# Mutating an antibody interface with UPF0201 protein MTH_433

The target is UPF0201 protein MTH_433 from Methanothermobacter thermautotrophicus: MDKVKVEAPVRATEDPEKVGEAVLNVFPELEIEVEDDAVRGTGDSGSLRNLQEVLEKRRIRLTARNILKKHLRDNSTWFYINKQAALMNRVNVLEESISALGDILVEIESDDIMGLIDWLAPDVSVPEDVAD

The starting binder is an antibody Fv: VH: QVQLVQSGAEVKKPGASVKVSCKASGYTSTYASMHWVRQAPGQGLEWMGRIILNNGFTKYAPRLQDRVTMTRDTSTSTVYMELSSLRSEDTAVYYCARTDWFKRSKEEYWGQGTTVTVSS VL: DVVMTQSPLSLPVTLGQPASISCKSSQSLLFSVDIYLLNWFQQRPGQSPRRLIYEASKRDSGVPDRFSGSGSGTDFTLKISRVEAEDVGVYYCMQGFFGPYTFGQGTRLEIK

Modelled complex:
Amino acid sequence: MDKVKVEAPVRATEDPEKVGEAVLNVFPELEIEVEDDAVRGTGDSGSLRNLQEVLEKRRIRLTARNILKKHLRDNSTWFYINKQAALMNRVNVLEESISALGDILVEIESDDIMGLIDWLAPDVSVPEDVAD
Amino acid sequence: QVQLVQSGAEVKKPGASVKVSCKASGYTSTYASMHWVRQAPGQGLEWMGRIILNNGFTKYAPRLQDRVTMTRDTSTSTVYMELSSLRSEDTAVYYCARTDWFKRSKEEYWGQGTTVTVSS
Amino acid sequence: DVVMTQSPLSLPVTLGQPASISCKSSQSLLFSVDIYLLNWFQQRPGQSPRRLIYEASKRDSGVPDRFSGSGSGTDFTLKISRVEAEDVGVYYCMQGFFGPYTFGQGTRLEIK
């Protein structure tokens, strides 16, 4: 059973709805709960569909894959998404939280975690001359 | 105040389809989910699925996913739930419930329910 | 699917006395430290359900403080400190962590 957990802090100077928008820009299929101090969401692997498409389109999947594998532990892994970039509808995958206002934590658990990683951020050594 | 008003009761024959509407009035934000929950006579509650209002993405209970479709019309603040290939065990009261993602006041809103009777 | 098991299924209570309803999930509902995705609902006779408690212990807006939720992991409890006549109805727990979302069987609270 695949489980995706997303959490982003809401600082006192931030609008909780805008933090919610940042999360939804990356994870539009995620149902979220917006509170004064955090935005939280859960889902299955389908919640990662938009992220998977963005990683492929933006040609950043190798960087994302390296982070996912570095944080791999048993059946789970985790990474961050830059919260401010997400509000501007840009995906910036981070190994650690770096922003003063915090970043979006994504935790993934799967009985086939390597299969999920391969789907989300494939190690594609496809020659440049292959049409796709 | 947000209020959810559902369409009226329906009587259907086995094999038919039913489409129940749920219209939101008052303040409505698209940062919300609309859930559908049904209750067969004398039984408990069964979650059927939900639709995210700002983008229309759906998630359905696996038992029903081949027969249920949820849609929204943002211009009228209305959500629809359609259940096809009706059987007698689909006889139930169908509720819509709205979960807003705002945090100033924590509330969940429920429609009044729509009775669907499936009989030959 | 995550199975939610309530006990008791029938709960006769004397007015003014406390009531306690147990809910057990087949899997942990822990989201993060002290956040459990467990809800409690009340359905009065002839009415739509109403959420009372979210995140195991937080009361919804307008819910009287005689209602409280507690628990962790897989074991949760709804308590009513002093039962009033308007509390008659069926109470459901629901997990909102794993799809599909699932309800307990319900606990019918009656005034004896």
């Amino acid at each position: 059973m695949d489980k995706v957990k997303v959490e982003a802090p809401v600082r006192a100077t931030e609008d909780p709805e805008k933090v919610g928008e940042a999360v939804l820009n990356v994870f539009p299929e995620l149902e979220i709960e917006v509170e004064d101090d955090a935005v939280r969401g859960t889902g299955d692997s389908g919640s990662l569909r938009n992220l998977q498409e963005v990683l492929e389109k933006r040609r950043i999947r190798l960087t994302a894959r390296n982070i996912l594998k570095k944080h791999l532990r048993d059946n789970s892994t985790w990474f961050y998404i830059n919260k401010q970039a997400a509000l501007m509808n840009r995906v910036n995958v981070l190994e650690e939280s770096i922003s003063a206002l915090g970043d979006i934590l994504v935790e993934i658990e799967s009985d086939d975690i390597m299969g999920l990683i391969d789907w989300l951020a494939p190690d594609v050594s496809v020659p440049e001359d292959v049409a796709d | 105040q947000v209020q959810l008003v559902q369409s009226g009761a329906e009587v259907k024959k086995p094999g038919a389809s039913v489409k129940v509407s749920c219209k939101a009035s008052g303040y409505t934000s698209t940062y919300a989910s609309m859930h559908w929950v049904r209750q067969a006579p004398g039984q408990g509650l069964e979650w059927m699925g939900r639709i995210i209002l700002n983008n229309g993405f759906t998630k359905y209970a696996p038992r029903l996913q081949d027969r249920v479709t949820m849609t929204r019309d943002t211009s009228t603040s209305t959500v629809y739930m359609e259940l096809s290939s009706l059987r007698s065990e689909d006889t139930a009261v169908y509720y819509c419930a709205r979960t807003d993602w705002f945090k100033r006041s924590k509330e969940e809103y429920w429609g009044q329910g729509t009775t669907v009777t499936v009989s030959s | 699917d995550v199975v939610m098991t309530q006990s008791p299924l029938s709960l006769p209570v004397t007015l003014g006395q406390p009531a306690s309803i147990s809910c057990k999930s087949s899997q942990s509902l822990l989201f993060s430290v002290d956040i459990y995705l467990l809800n409690w609902f009340q359905q009065r006779p002839g009415q739509s359900p109403r959420r009372l408690i979210y995140e195991a212990s937080k009361r919804d807006s307008g819910v009287p403080d005689r209602f409280s939720g507690s628990g962790s992991g897989t074991d949760f409890t709804l308590k009513i400190s002093r039962v009033e006549a308007e509390d008659v109805g069926v109470y459901y727990c629901m997990q909102g962590f794993f799809g599909p979302y699932t309800f307990g069987q319900g606990t019918r609270l009656e005034i004896k």

The site covers several target strands, adjoining loops and one side of a helix. Much of it is acidic, notably the strand carrying Glu31, Glu33 and Glu35, while Lys3, Lys5 and Arg40 form a more basic patch around Thr42. The helix presents Glu17, Gly20, Glu21 and Leu24.

Antibody residues are labelled heavy or light, and all others belong to the target. Numbering runs sequentially along each chain and follows no antibody scheme. Every structure and binding effect here is a computed prediction rather than a measurement. Each variant is made from and compared with the current lead, initially the starting Fv.

## Light CDR3 and the basic patch

Light Phe97Asp ranks about level with the current lead. The phenylalanine rests against target Lys3, Lys5 and Thr42, whereas the aspartate makes a backbone hydrogen bond with Thr42 and no salt bridge to either lysine. Nearby, light Phe31 loses its backbone hydrogen bond with Lys5, but light Gln27 gains contact with Met1 and Lys3. Such gains may offset the losses. The mutation is not kept.

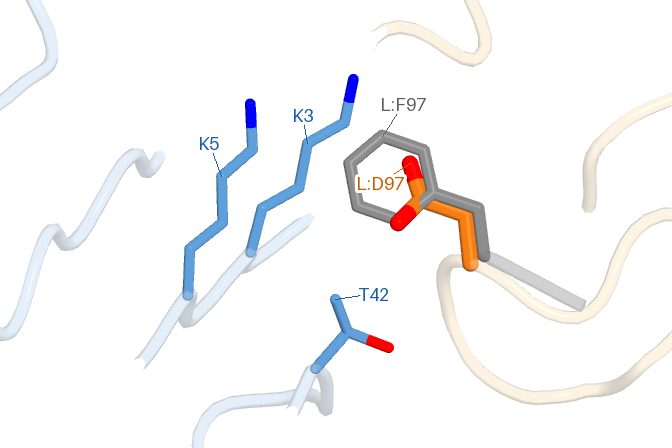
Light Phe97Asp beside Lys3, Lys5 and Thr42, with the old side chain in gray, the new one in orange and target residues in blue. Each close-up shows one of several predicted models, with close polar atoms joined by dashes; only those that persist from model to model count as bonds in the text.

## The heavy chain along the acidic strand

Heavy Arg50His is predicted to be tolerated, with no clear gain. The arginine forms a salt bridge with target Glu31 and a hydrogen bond to the backbone of Glu29. Histidine, shorter and mostly uncharged, simply lies against Glu31. The salt bridge therefore seems dispensable, perhaps because pairing charges only just repays the cost of stripping water from them. Heavy Arg50 stays.

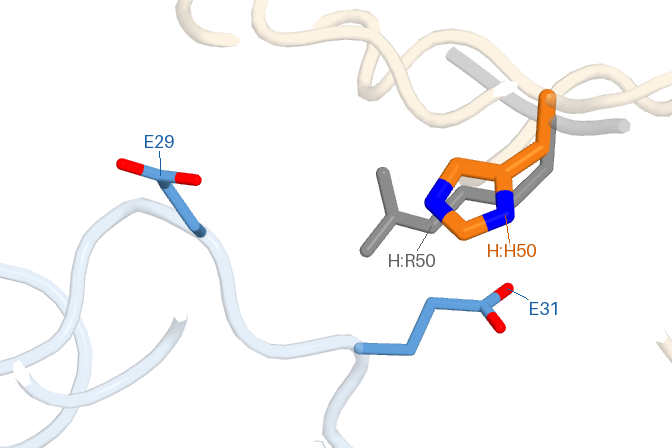
Heavy Arg50His with target Glu29 and Glu31.

Heavy Lys103Trp scores far below the current lead. The lysine in this CDR3 position lies against target Glu35, but with tryptophan the complex cannot be modelled reliably. A rigid, bulky ring may be a poor substitute for a flexible cation beside an acidic strand, although there are no dependable new contacts to test that idea. The variant is dropped.

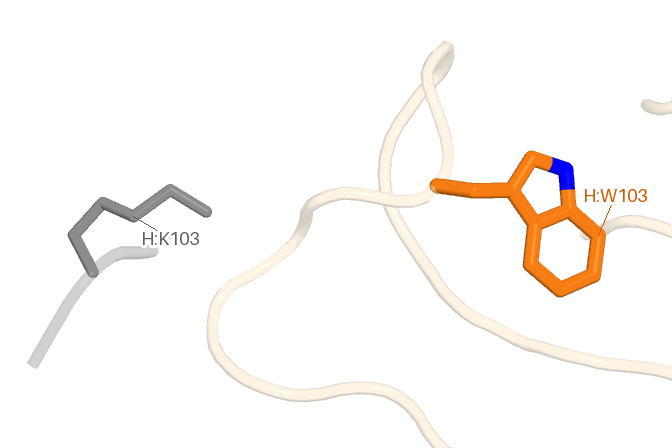
Heavy Lys103Trp, with the old binder superimposed on the new pose and no target residue near enough to draw.

## Light CDR1 and CDR3 across the strands

Light Phe31Arg is predicted to be severely damaging. The CDR1 phenylalanine spreads over target Lys5, Glu7, Arg40 and Thr42, whose side-chain carbons offer a surface for an aromatic ring. Arginine keeps the backbone hydrogen bond with Lys5 and gains a salt bridge to Glu33, but gives up packing against Lys5 and Glu7 and brings a positive charge close to Arg40. Heavy His35 also loses its hydrogen bond to Glu31. These losses and the repulsion probably outweigh the new ion pair, and the phenylalanine is retained.

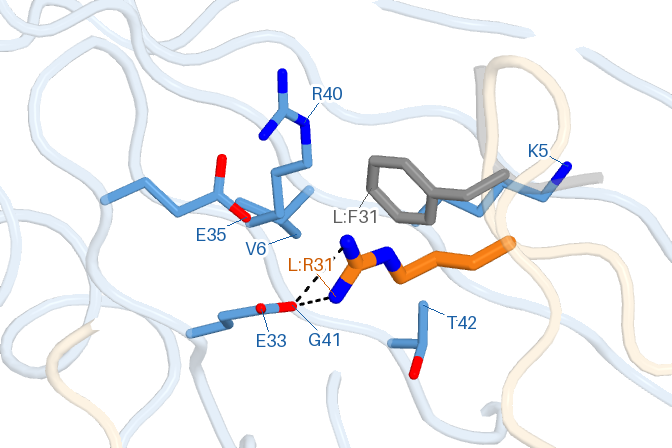
Light Phe31Arg among target residues including Lys5, Glu33, Arg40 and Thr42.

Light Leu37Gln, also in CDR1, ranks better than the current lead. The leucine only grazes target Thr42, and the glutamine only grazes Glu33. A polar amide may suit the border of the acidic strand, but such faint contacts do not explain the gain. This variant becomes the current lead.

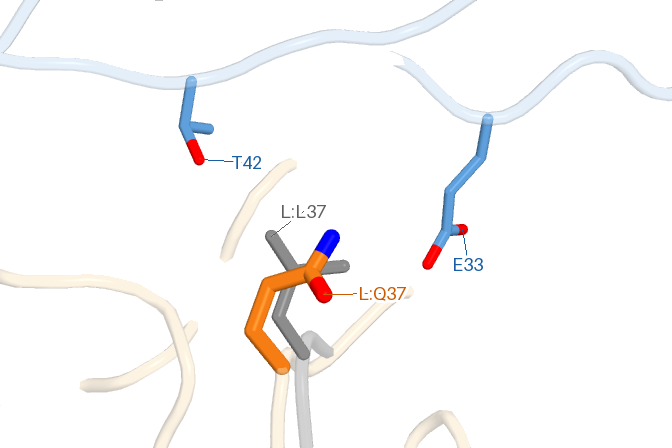
Light Leu37Gln with target Glu33 and Thr42.

Adding light Gly99Tyr is predicted to be advantageous. Glycine at this CDR3 position makes no lasting contact with the target, while tyrosine reaches Glu31 and forms a hydrogen bond. The likely benefit is that a large side chain spans unused space and offers a hydroxyl donor to a carboxylate. The mutation is carried forward alongside light Gln37.

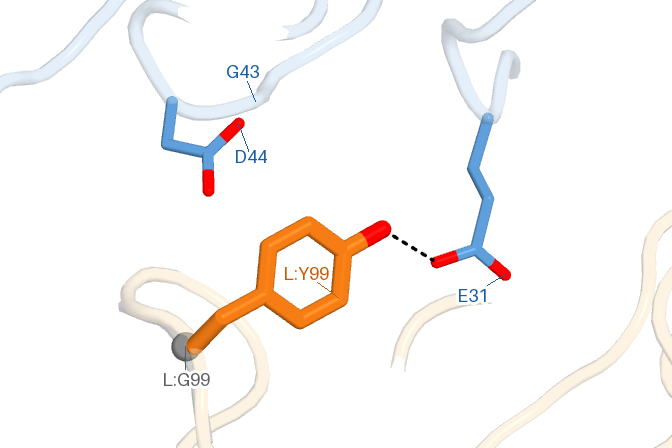
Light Gly99Tyr with target Glu31, Gly43 and Asp44.

## Both chains around the acidic strand and basic patch

The variant heavy Ile52Asn/heavy Arg104Phe/light Phe31Asn ranks far worse. In the current lead, heavy Ile52 touches target Glu29, heavy Arg104 forms a salt bridge with Asp36, and light Phe31 covers Lys5, Arg40 and Thr42. The mutations remove hydrophobic side chains and a positive charge together, and no trustworthy bound arrangement emerges. Loss of the light Phe31 ring is a plausible contributor, given the arginine result, but the cause cannot be isolated. None of these mutations is kept.

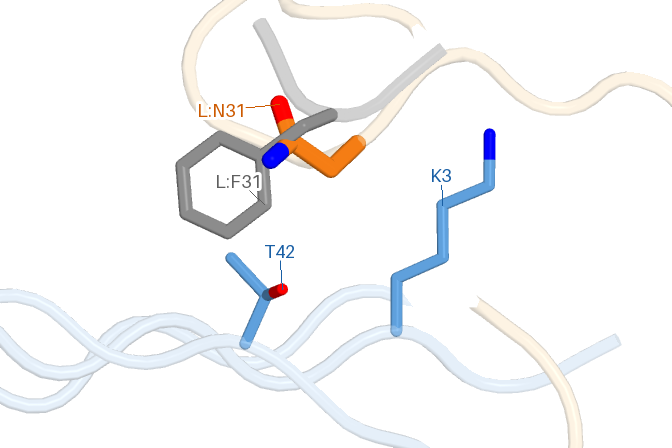
Light Phe31Asn with target Lys3 and Thr42, the old binder superimposed on the new pose.

Heavy Ser33Ile/heavy Thr99Arg/light Gln37Tyr scores slightly above the current lead. At heavy position 33, a hydrogen bond to target Glu31 gives way to packing against the same residue. Heavy Thr99 has no stable partner, whereas the longer arginine forms a salt bridge with Glu33 and a hydrogen bond to the Ile32 backbone. Light Tyr37 settles against Thr42, replacing the glutamine's marginal contact with Glu33.

Against these additions, heavy Trp101 loses its main-chain hydrogen bond with target Val34, which may help explain why the gain is small. The credit belongs to the combination, and all three mutations enter the current lead.

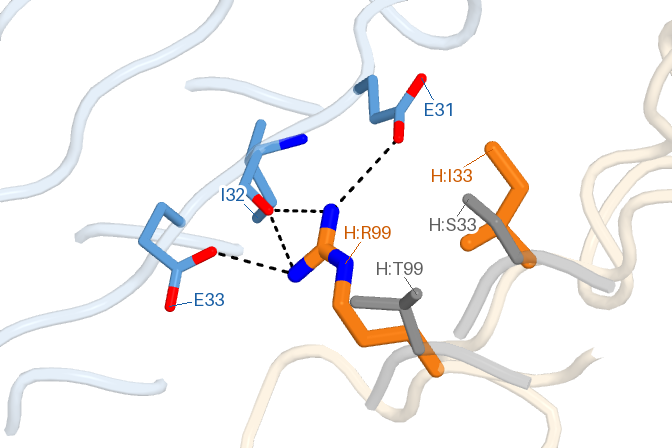
Heavy Ser33Ile/heavy Thr99Arg with target Glu31, Ile32 and Glu33.

With heavy Trp101Ile/light Tyr37Leu/light Phe98Tyr, the ranking hardly moves. Heavy Trp101 contacts target Glu31 and Ile32, and the smaller isoleucine keeps only Ile32. Light Leu37 still reaches Thr42, and light Tyr98 lies against Met1 and Lys3 as the phenylalanine does. Enough packing apparently survives with the smaller hydrophobic residues, although opposing effects could be cancelling. The current lead is unchanged.

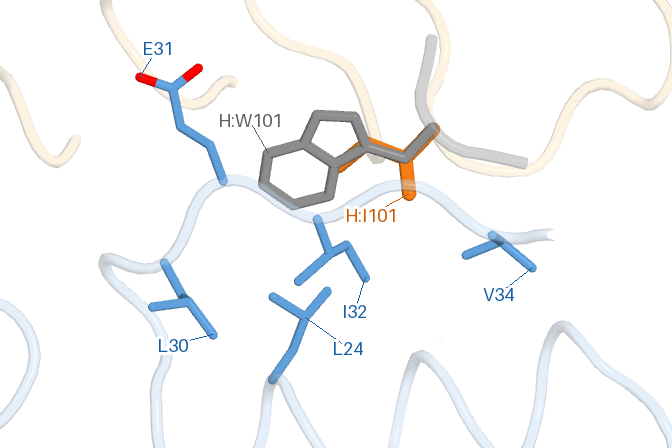
Heavy Trp101Ile with target Leu24, Leu30, Glu31, Ile32 and Val34.

## The light chain near the target's N-terminus

On its own, light Phe98Tyr is predicted to be neutral. Either ring rests against target Met1 and Lys3, and the added hydroxyl finds no hydrogen-bond partner on the target. The salt bridge between heavy Arg104 and Asp36 disappears here, as in the preceding variant, without an evident penalty. Light Phe98 remains.

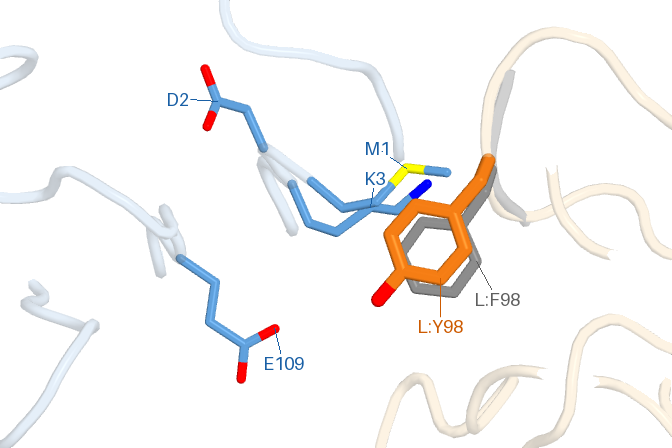
Light Phe98Tyr with target Met1, Asp2, Lys3 and Glu109.

Light Phe31Leu scores far below the current lead. Leucine preserves the backbone hydrogen bond with target Lys5 and the packing against Lys5 and Arg40, but no longer reaches Glu7 or Thr42. Since no charge is introduced, repulsion cannot be the common explanation for the results at this position. Hydrophobicity alone also appears insufficient, and the patch seems to need the broad, flat face of a ring. The mutation is discarded.

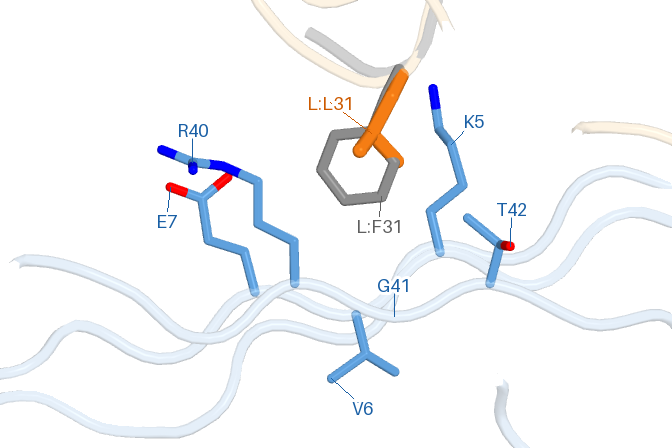
Light Phe31Leu among target residues including Lys5, Glu7, Arg40 and Thr42.

## Heavy CDR3 and the acidic strand

Heavy Arg99Ser/heavy Trp101Ile/light Phe98Tyr ranks about the same as the current lead. The serine loses the arginine's links to target Ile32 and Glu33, heavy Ile101 still touches Ile32, and light Tyr98 stays against Met1 and Lys3. Heavy Lys106 gains a salt bridge to Glu35, which may partly compensate. The result suggests that heavy Arg99 is not essential in this setting, however convincing its contacts look. The variant is not adopted.

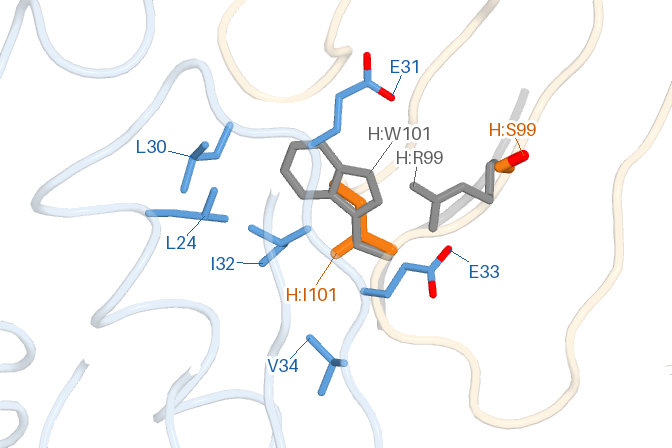
Heavy Arg99Ser/heavy Trp101Ile with target residues including Glu31, Ile32 and Glu33.

## Heavy CDR2 and light CDR1

Heavy Asn55Met makes no appreciable difference to the ranking. The CDR2 asparagine donates a hydrogen bond to the backbone of target Pro28, while methionine finds no persistent contact. That bond probably contributes little, perhaps because water can satisfy the loop's carbonyl equally well. The asparagine stays.

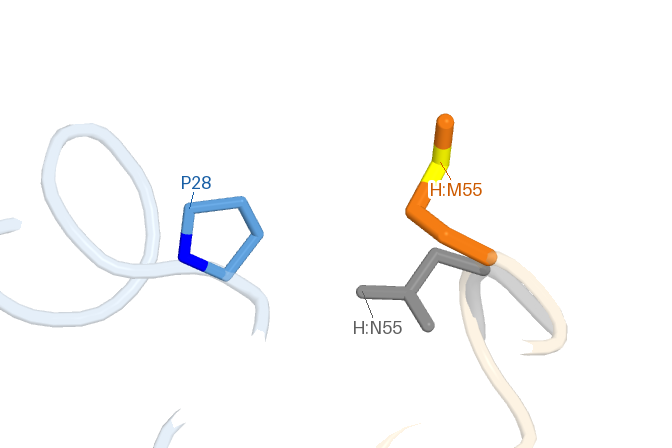
Heavy Asn55Met beside target Pro28.

Light Ile35Val is predicted to be tolerated, without benefit. Both branched side chains lean on target Arg40, so the extra carbon of isoleucine appears unnecessary for this contact. The current lead keeps light Ile35.

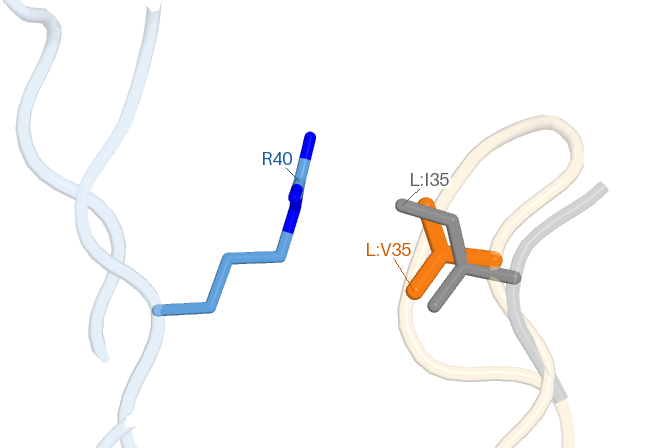
Light Ile35Val beside target Arg40.

## The whole interface

The best design carries heavy Ser33Ile/heavy Thr99Arg/light Leu37Tyr/light Gly99Tyr relative to the starting Fv. It ranks far better than that Fv, and its interface is predicted with confidence.

Its sequence is: VH: QVQLVQSGAEVKKPGASVKVSCKASGYTSTYAIMHWVRQAPGQGLEWMGRIILNNGFTKYAPRLQDRVTMTRDTSTSTVYMELSSLRSEDTAVYYCARRDWFKRSKEEYWGQGTTVTVSS VL: DVVMTQSPLSLPVTLGQPASISCKSSQSLLFSVDIYYLNWFQQRPGQSPRRLIYEASKRDSGVPDRFSGSGSGTDFTLKISRVEAEDVGVYYCMQGFFYPYTFGQGTRLEIK

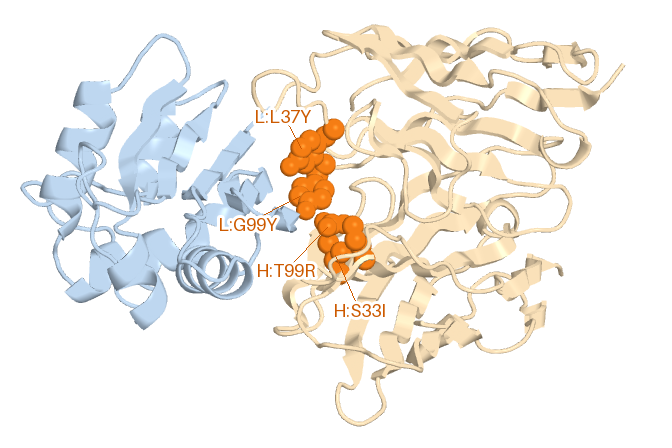
The final complex, with the target in pale blue, the binder in pale orange and side chains that differ from the start as orange spheres.

The predictions most clearly favor keeping phenylalanine at light position 31, across target Lys5, Glu7, Arg40 and Thr42. They also favor tyrosine over glycine at light position 99. In the best design this tyrosine rests against Asp44 and no longer bonds to Glu31, so its value may lie in filling space as much as in any particular bond.

Along the acidic strand, the modelled interface combines packing from heavy Ile33, heavy Trp101 and heavy Phe102 with positive charge from heavy Arg99 and heavy Lys106. The preference for heavy Ile33, heavy Arg99 and light Tyr37 is slight and applies to them as a set. Glutamine is also favored over the original leucine at light position 37. There is latitude for the substitutions tried at heavy positions 50 and 55 and light positions 35, 97 and 98, and, within combinations, at heavy positions 99 and 101.

The predictions argue against tryptophan in place of heavy Lys103, and against exchanging the ring of light Phe31 for a cationic or smaller aliphatic side chain. Overall, they favor aromatic packing over the target's basic patch, with hydrogen-bond donors, flexible cations and some hydrophobic contact along its acidic strand.